Client: The target is an excisionase from Eubacteriales: MTDKERVPLWEKYTLSINEAAQYFNIGEKKIRTLIEQDKDREYSMTNGSMVKIKRKMFEHFLDNTSSI

The starting minibinder is: GYYDDDEDYYVEIIIVKDENGNPTYHVYLADENGGEEYGVEFDNADDISDIMRSLSPISIEISKYTDKYMTVYTFKITSAKAFFDIIDKFINQ

Predicted structure:
Amino acid sequence: MTDKERVPLWEKYTLSINEAAQYFNIGEKKIRTLIEQDKDREYSMTNGSMVKIKRKMFEHFLDNTSSI
Amino acid sequence: GYYDDDEDYYVEIIIVKDENGNPTYHVYLADENGGEEYGVEFDNADDISDIMRSLSPISIEISKYTDKYMTVYTFKITSAKAFFDIIDKFINQ
């Protein structure tokens, strides 16, 4: 069933921590730290028990940040 | 590697606007670690409403996240088969 294959990460709007680590080439521990630092929920979200990275917003954050 | 009915799954329905301001609807099936195993896009809000109505009775948790960029509905289910039975009604025309 080809329509049930894994969605490419560059097409997803939200990424798990593991997926964000893969897509951005940033360690999972660092991703968790960045989520903790995201007080305004600019690039992260929580829905129920799930914590996710908003891919396009995190791309924007990285584009405008000189150091993480 | 195949879907297992003894496992928790999450259906994420994501509503975002495209470059022209038109709503797009993305339905994902994710495992318990949040990795998406399946995804499909819809242009039709009525289909999304019907899908959510069908998911509700098989969901053990339902949550909603909203900000100015997107809305995300998350349905926690225990049967990937039940999800695909629902979805197949909308993608097999």

All structures and binding effects here are model predictions, so experiments might show something different.

The binder's Tyr73 only grazes the target's Asn47. Could you check whether Y73H makes a stronger predicted partner?

Consultant: No, an equivalent one. His73 has no steady target contact, and there was probably little to lose. The starting design remains the parent.

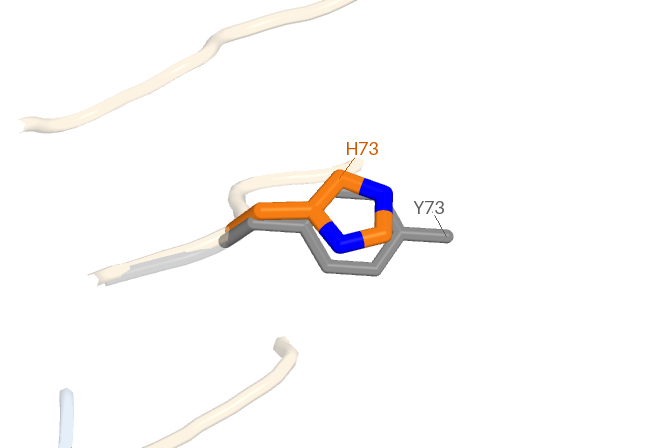
Y73H, with no target residue near enough to draw; close-ups show old side chains in gray, new ones in orange and target residues in blue. In every panel, a dashed line is a polar contact in that particular model; a bond that most other predictions lack is treated as absent in the text.

Client: The binder's Asp67 forms a salt bridge with the target's Lys54. D67L: keep or toss?

Consultant: Toss; predicted binding worsens. The mutant cannot be placed confidently on the target. Leucine has no charge to pair with lysine, a likely cause.

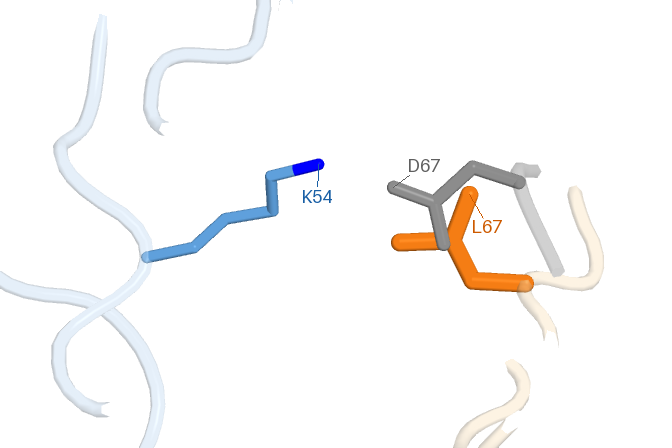
D67L with the target's Lys54.

Client: Gly34, in a binder loop, brushes the target's Ser16, Glu19, Met50 and Lys52. How's binding affected by G34S?

Consultant: It isn't, really, in the prediction. Ser34 makes no lasting contact. The binder's Glu37 takes over Glu36's salt bridge to the target's Lys12, so gains and losses may cancel. The parent stays.

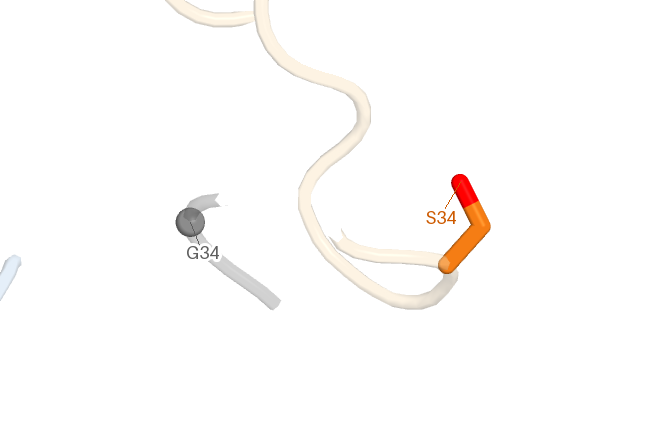
G34S, with the old binder laid onto the new pose and no target residue near enough to draw.

Client: The binder's Tyr28 rests against the target's Val7. Is Y28K worth pursuing?

Consultant: Not for binding, which is predicted to be about unchanged. Lys28 just skims the target's Lys12 and Tyr13 while contacts shift elsewhere, so the ring seems dispensable. We leave the swap out.

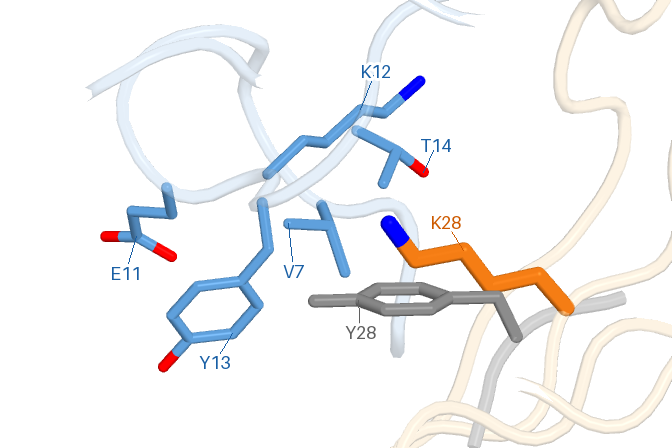
Y28K with the target's Val7, Lys12 and Tyr13.

Client: The binder's Tyr10 packs against the target's Met50. How does Y10M affect the thermodynamic favourability of binding?

Consultant: As modelled, it is essentially unaffected, so Tyr10 stays. Met10 hardly reaches Met50, but a new hydrogen bond from the binder's Glu12 to the target's Thr14 may compensate.

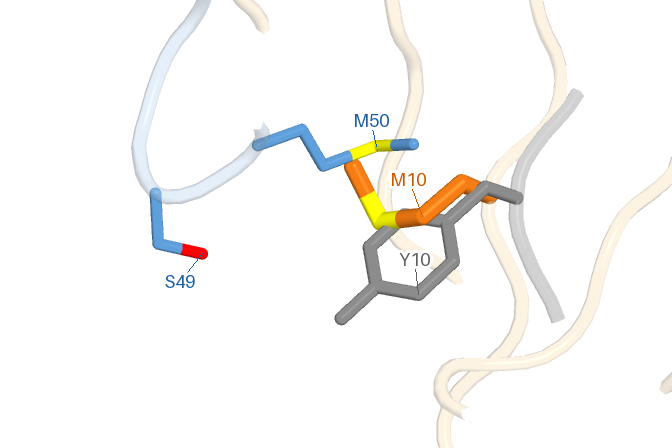
Y10M with the target's Ser49 and Met50.

Client: The binder's Glu36 forms salt bridges with the target's Lys12 and Lys52, and a backbone hydrogen bond with its Glu19, whose like charge is close. Will the target be bound less tightly after E36S?

Consultant: No, more tightly, by prediction. Ser36 hydrogen-bonds to Lys12 and keeps the backbone bond. Relief of the repulsion with Glu19 plausibly outweighs the lost bridges. This mutant becomes the parent.

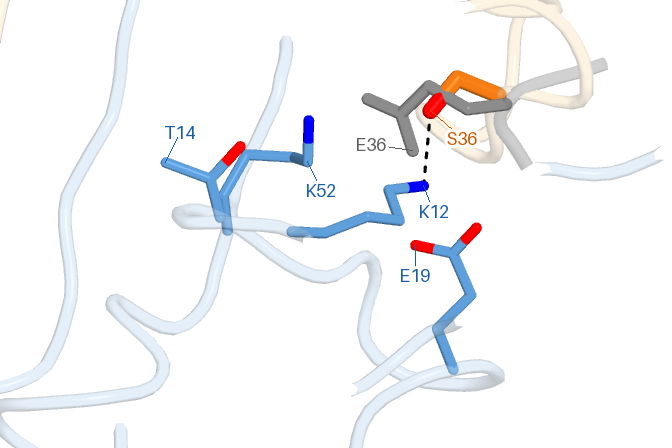
E36S with the target's Lys12, Glu19 and Lys52.

Client: The binder's Glu12 lies against the target's Met50 and pairs with its Lys52. Does E12T give a stronger partner?

Consultant: No, a weaker one is predicted, and we drop it. Thr12 holds no steady contact, probably being too short for the packing as well as lacking the charge for the salt bridge.

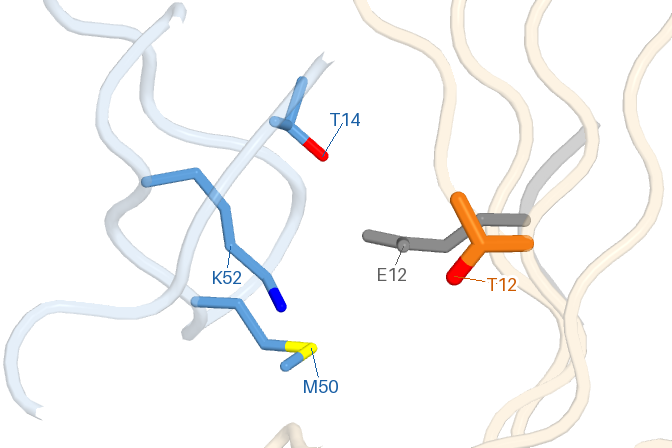
E12T with the target's Thr14, Met50 and Lys52.

Client: Val72, on a binder strand, touches the target's Met45 and makes a backbone hydrogen bond to its Asn47. V72H: keep or toss?

Consultant: Keep; computed binding improves, giving a new parent. His72 retains both contacts and adds packing and a further hydrogen bond to Asn47. A ring with polar nitrogens seems to suit a strand offering both methionine and an amide. The binder's Tyr10 also gains a hydrogen bond to the target's Ser49.

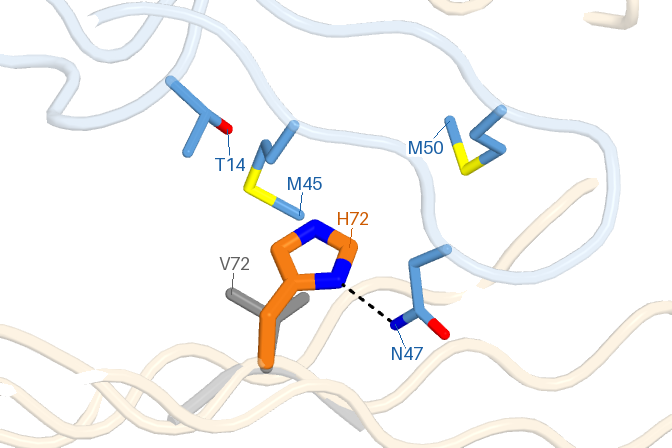
V72H with the target's Met45 and Asn47.

Client: Back to the binder's Asp67, paired with the target's Lys54. How's binding affected by D67Q?

Consultant: Very negatively, in the model. Gln67 hydrogen-bonds to the target's Arg41 backbone instead, and the binder's Tyr69 leaves the target's Met57. Both greasy and neutral polar replacements fare worse, suggesting that the negative charge matters. Asp67 stays.

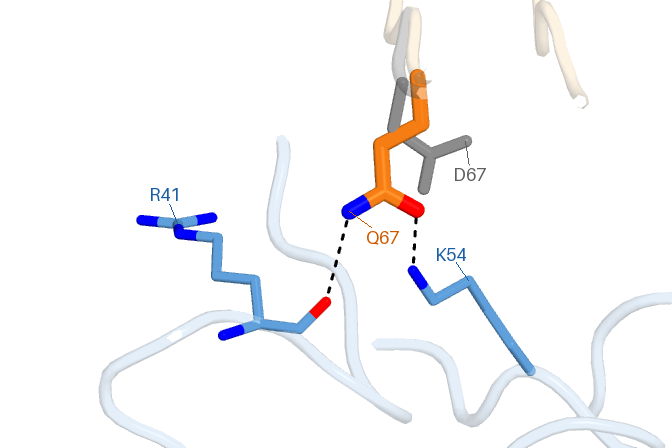
D67Q with the target's Arg41 and Lys54.

Client: The binder's Tyr10 now contacts both Ser49 and Met50 of the target. Is Y10L worth pursuing?

Consultant: No, it is expected to bind worse. Leu10 still meets Met50 but cannot hydrogen-bond to Ser49. The earlier parent lacked that bond, which may be why methionine was tolerated there.

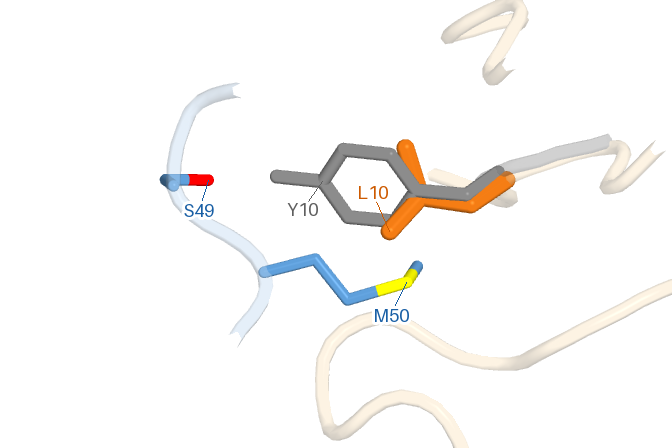
Y10L with the target's Ser49 and Met50.

Client: Tyr3, in a binder loop, leans on the target's Met1. What does Y3L do to the favourability of binding?

Consultant: It goes down in the prediction, so Tyr3 stays. Leu3 has no steady contact, and the binder's Ile14 loses the target's Thr14. Perhaps the larger ring is needed to reach Met1.

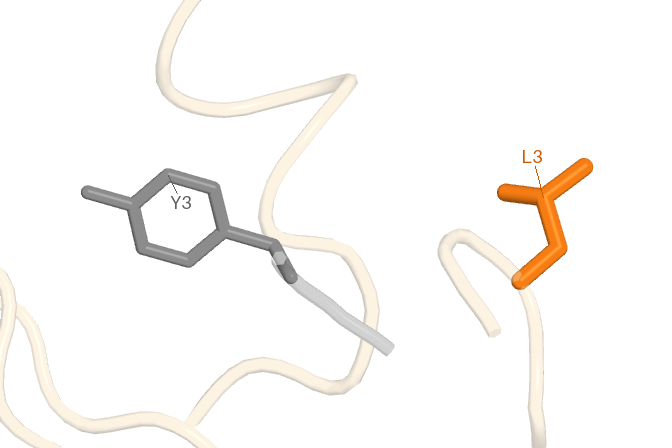
Y3L, with the old binder laid onto the new pose and no target residue near enough to draw.

Client: The binder's Met70 packs against the target's Thr14 and Lys54. Will the target be held less tightly after M70L?

Consultant: No, more tightly as modelled, and this is the new parent. Leu70 keeps only Lys54, and other contacts disappear too, so the contacts don't explain the gain.

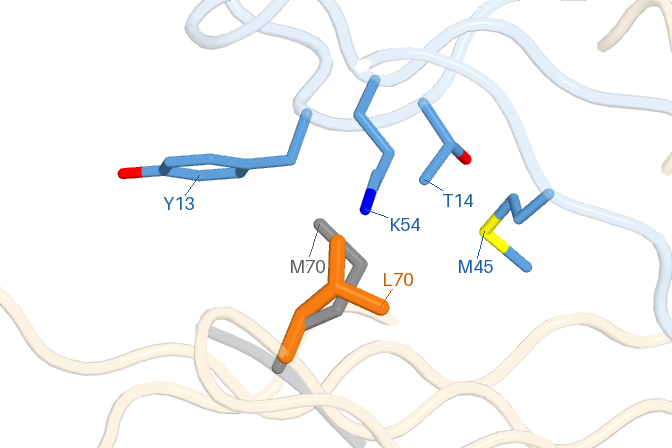
M70L with the target's Thr14 and Lys54.

Client: The binder's His72 touches the target's Met45 and both packs against and hydrogen-bonds to its Asn47. Could you check whether H72V gives a stronger partner?

Consultant: No, a far weaker one is predicted. Valine keeps Met45 and the backbone bond but loses the other Asn47 contacts, as does the binder's Ser63 its hydrogen bond there. This supports histidine's apparent role, and we retain it.

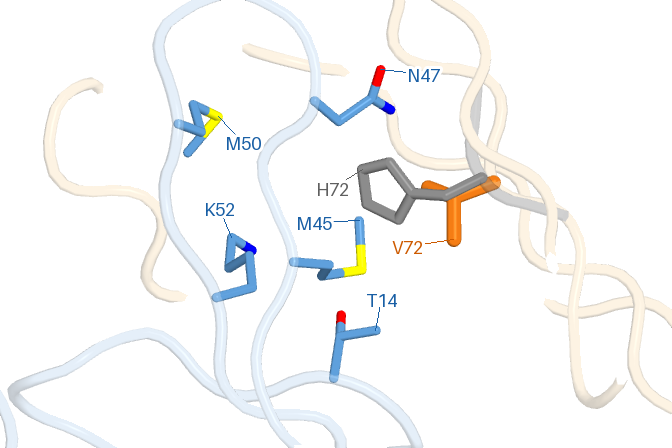
H72V with the target's Met45 and Asn47.

Client: The binder's Gly35 lightly touches the target's Ser16 and Glu19. G35D: keep or toss?

Consultant: Keep; predicted binding improves, making this the parent. Asp35 hydrogen-bonds to the target's Ser16 and Asn18 and packs against Asn18 and Glu19. These contacts apparently outweigh placing a like charge near Glu19.

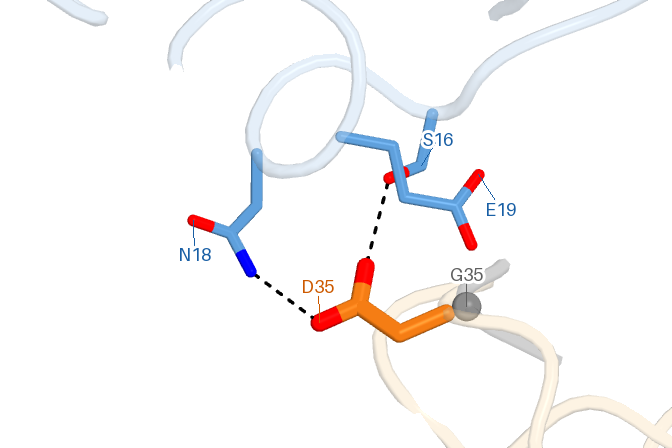
G35D with the target's Ser16, Asn18 and Glu19.

Client: The binder's His72 now touches the target's Thr14 as well as Met45 and Asn47. How's binding affected by H72L?

Consultant: Very negatively, the model says, so histidine stays. Leu72 packs against Met45 and Asn47, but both hydrogen bonds vanish, as does the backbone bond from the binder's Lys64 to Asn47. As with valine, hydrophobic packing alone seems insufficient.

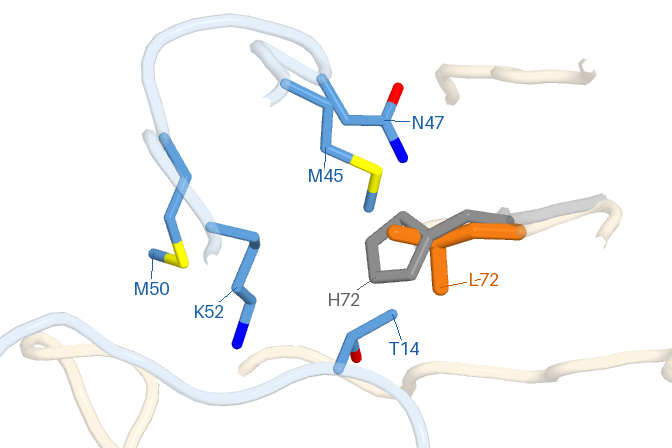
H72L with the target's Thr14, Met45 and Asn47.

Client: The binder's Tyr38 only brushes the target's Lys4 and Val7. Is Y38D worth pursuing?

Consultant: No, its computed binding is worse, and the parent stands. Asp38 finds no steady partner, and the binder's Asp35 stops packing against the target's Glu19. The ring may support the neighbouring loop, though the contacts leave that uncertain.

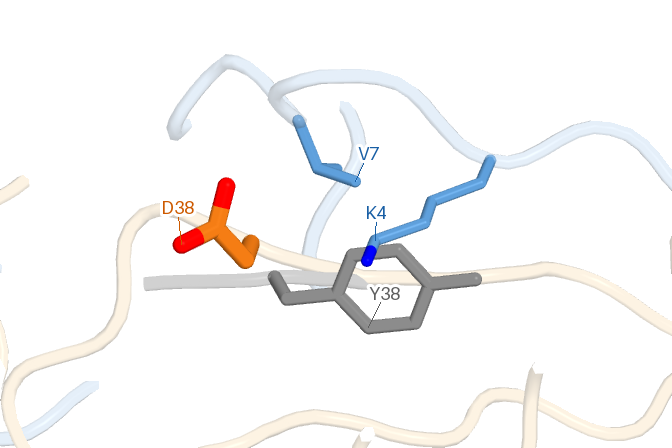
Y38D with the target's Lys4 and Val7.

Client: Which design is best overall?

Consultant: The one carrying G35D/E36S/M70L/V72H, with a confidently modelled interface and far better predicted binding than the start: GYYDDDEDYYVEIIIVKDENGNPTYHVYLADENGDSEYGVEFDNADDISDIMRSLSPISIEISKYTDKYLTHYTFKITSAKAFFDIIDKFINQ

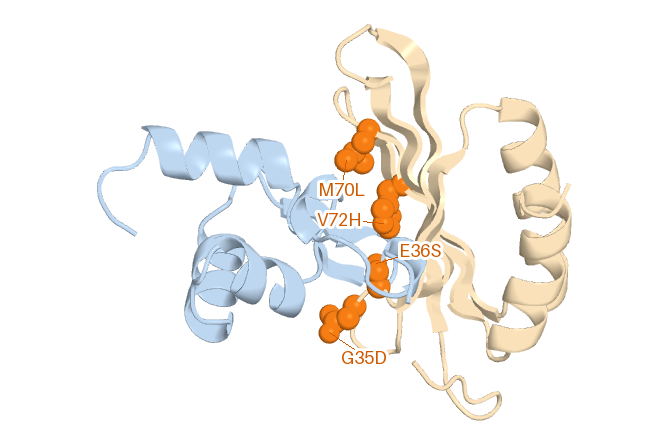
The final complex, with the target pale blue, the binder pale orange and side chains differing from the start as orange spheres.

Client: What does this target want from a binder?

Consultant: The predictions favor histidine at binder position 72, packing and hydrogen-bonding along the target's Met45 and Asn47, where the binder's Ser63, Lys64 and Tyr65 also gather. They favor acids facing the target's lysines: Asp67 for Lys54 and Glu12 for Lys52. Leucine suits position 70, against Lys54, and tyrosine suits position 10, reaching Ser49 and Met50. In the binder's loop, they favor aspartate at 35 for the target's Ser16 and Asn18, and a small, neutral serine at 36 by its Lys12 and Glu19.

They argue against purely hydrophobic side chains at 72, losing the charge at 12 or 67, and glutamate at 36. Lightly engaged positions are not automatically free, either: the swaps at 34 and 73 make little predicted difference, but those replacing the binder's Tyr3 and Tyr38 carry a cost.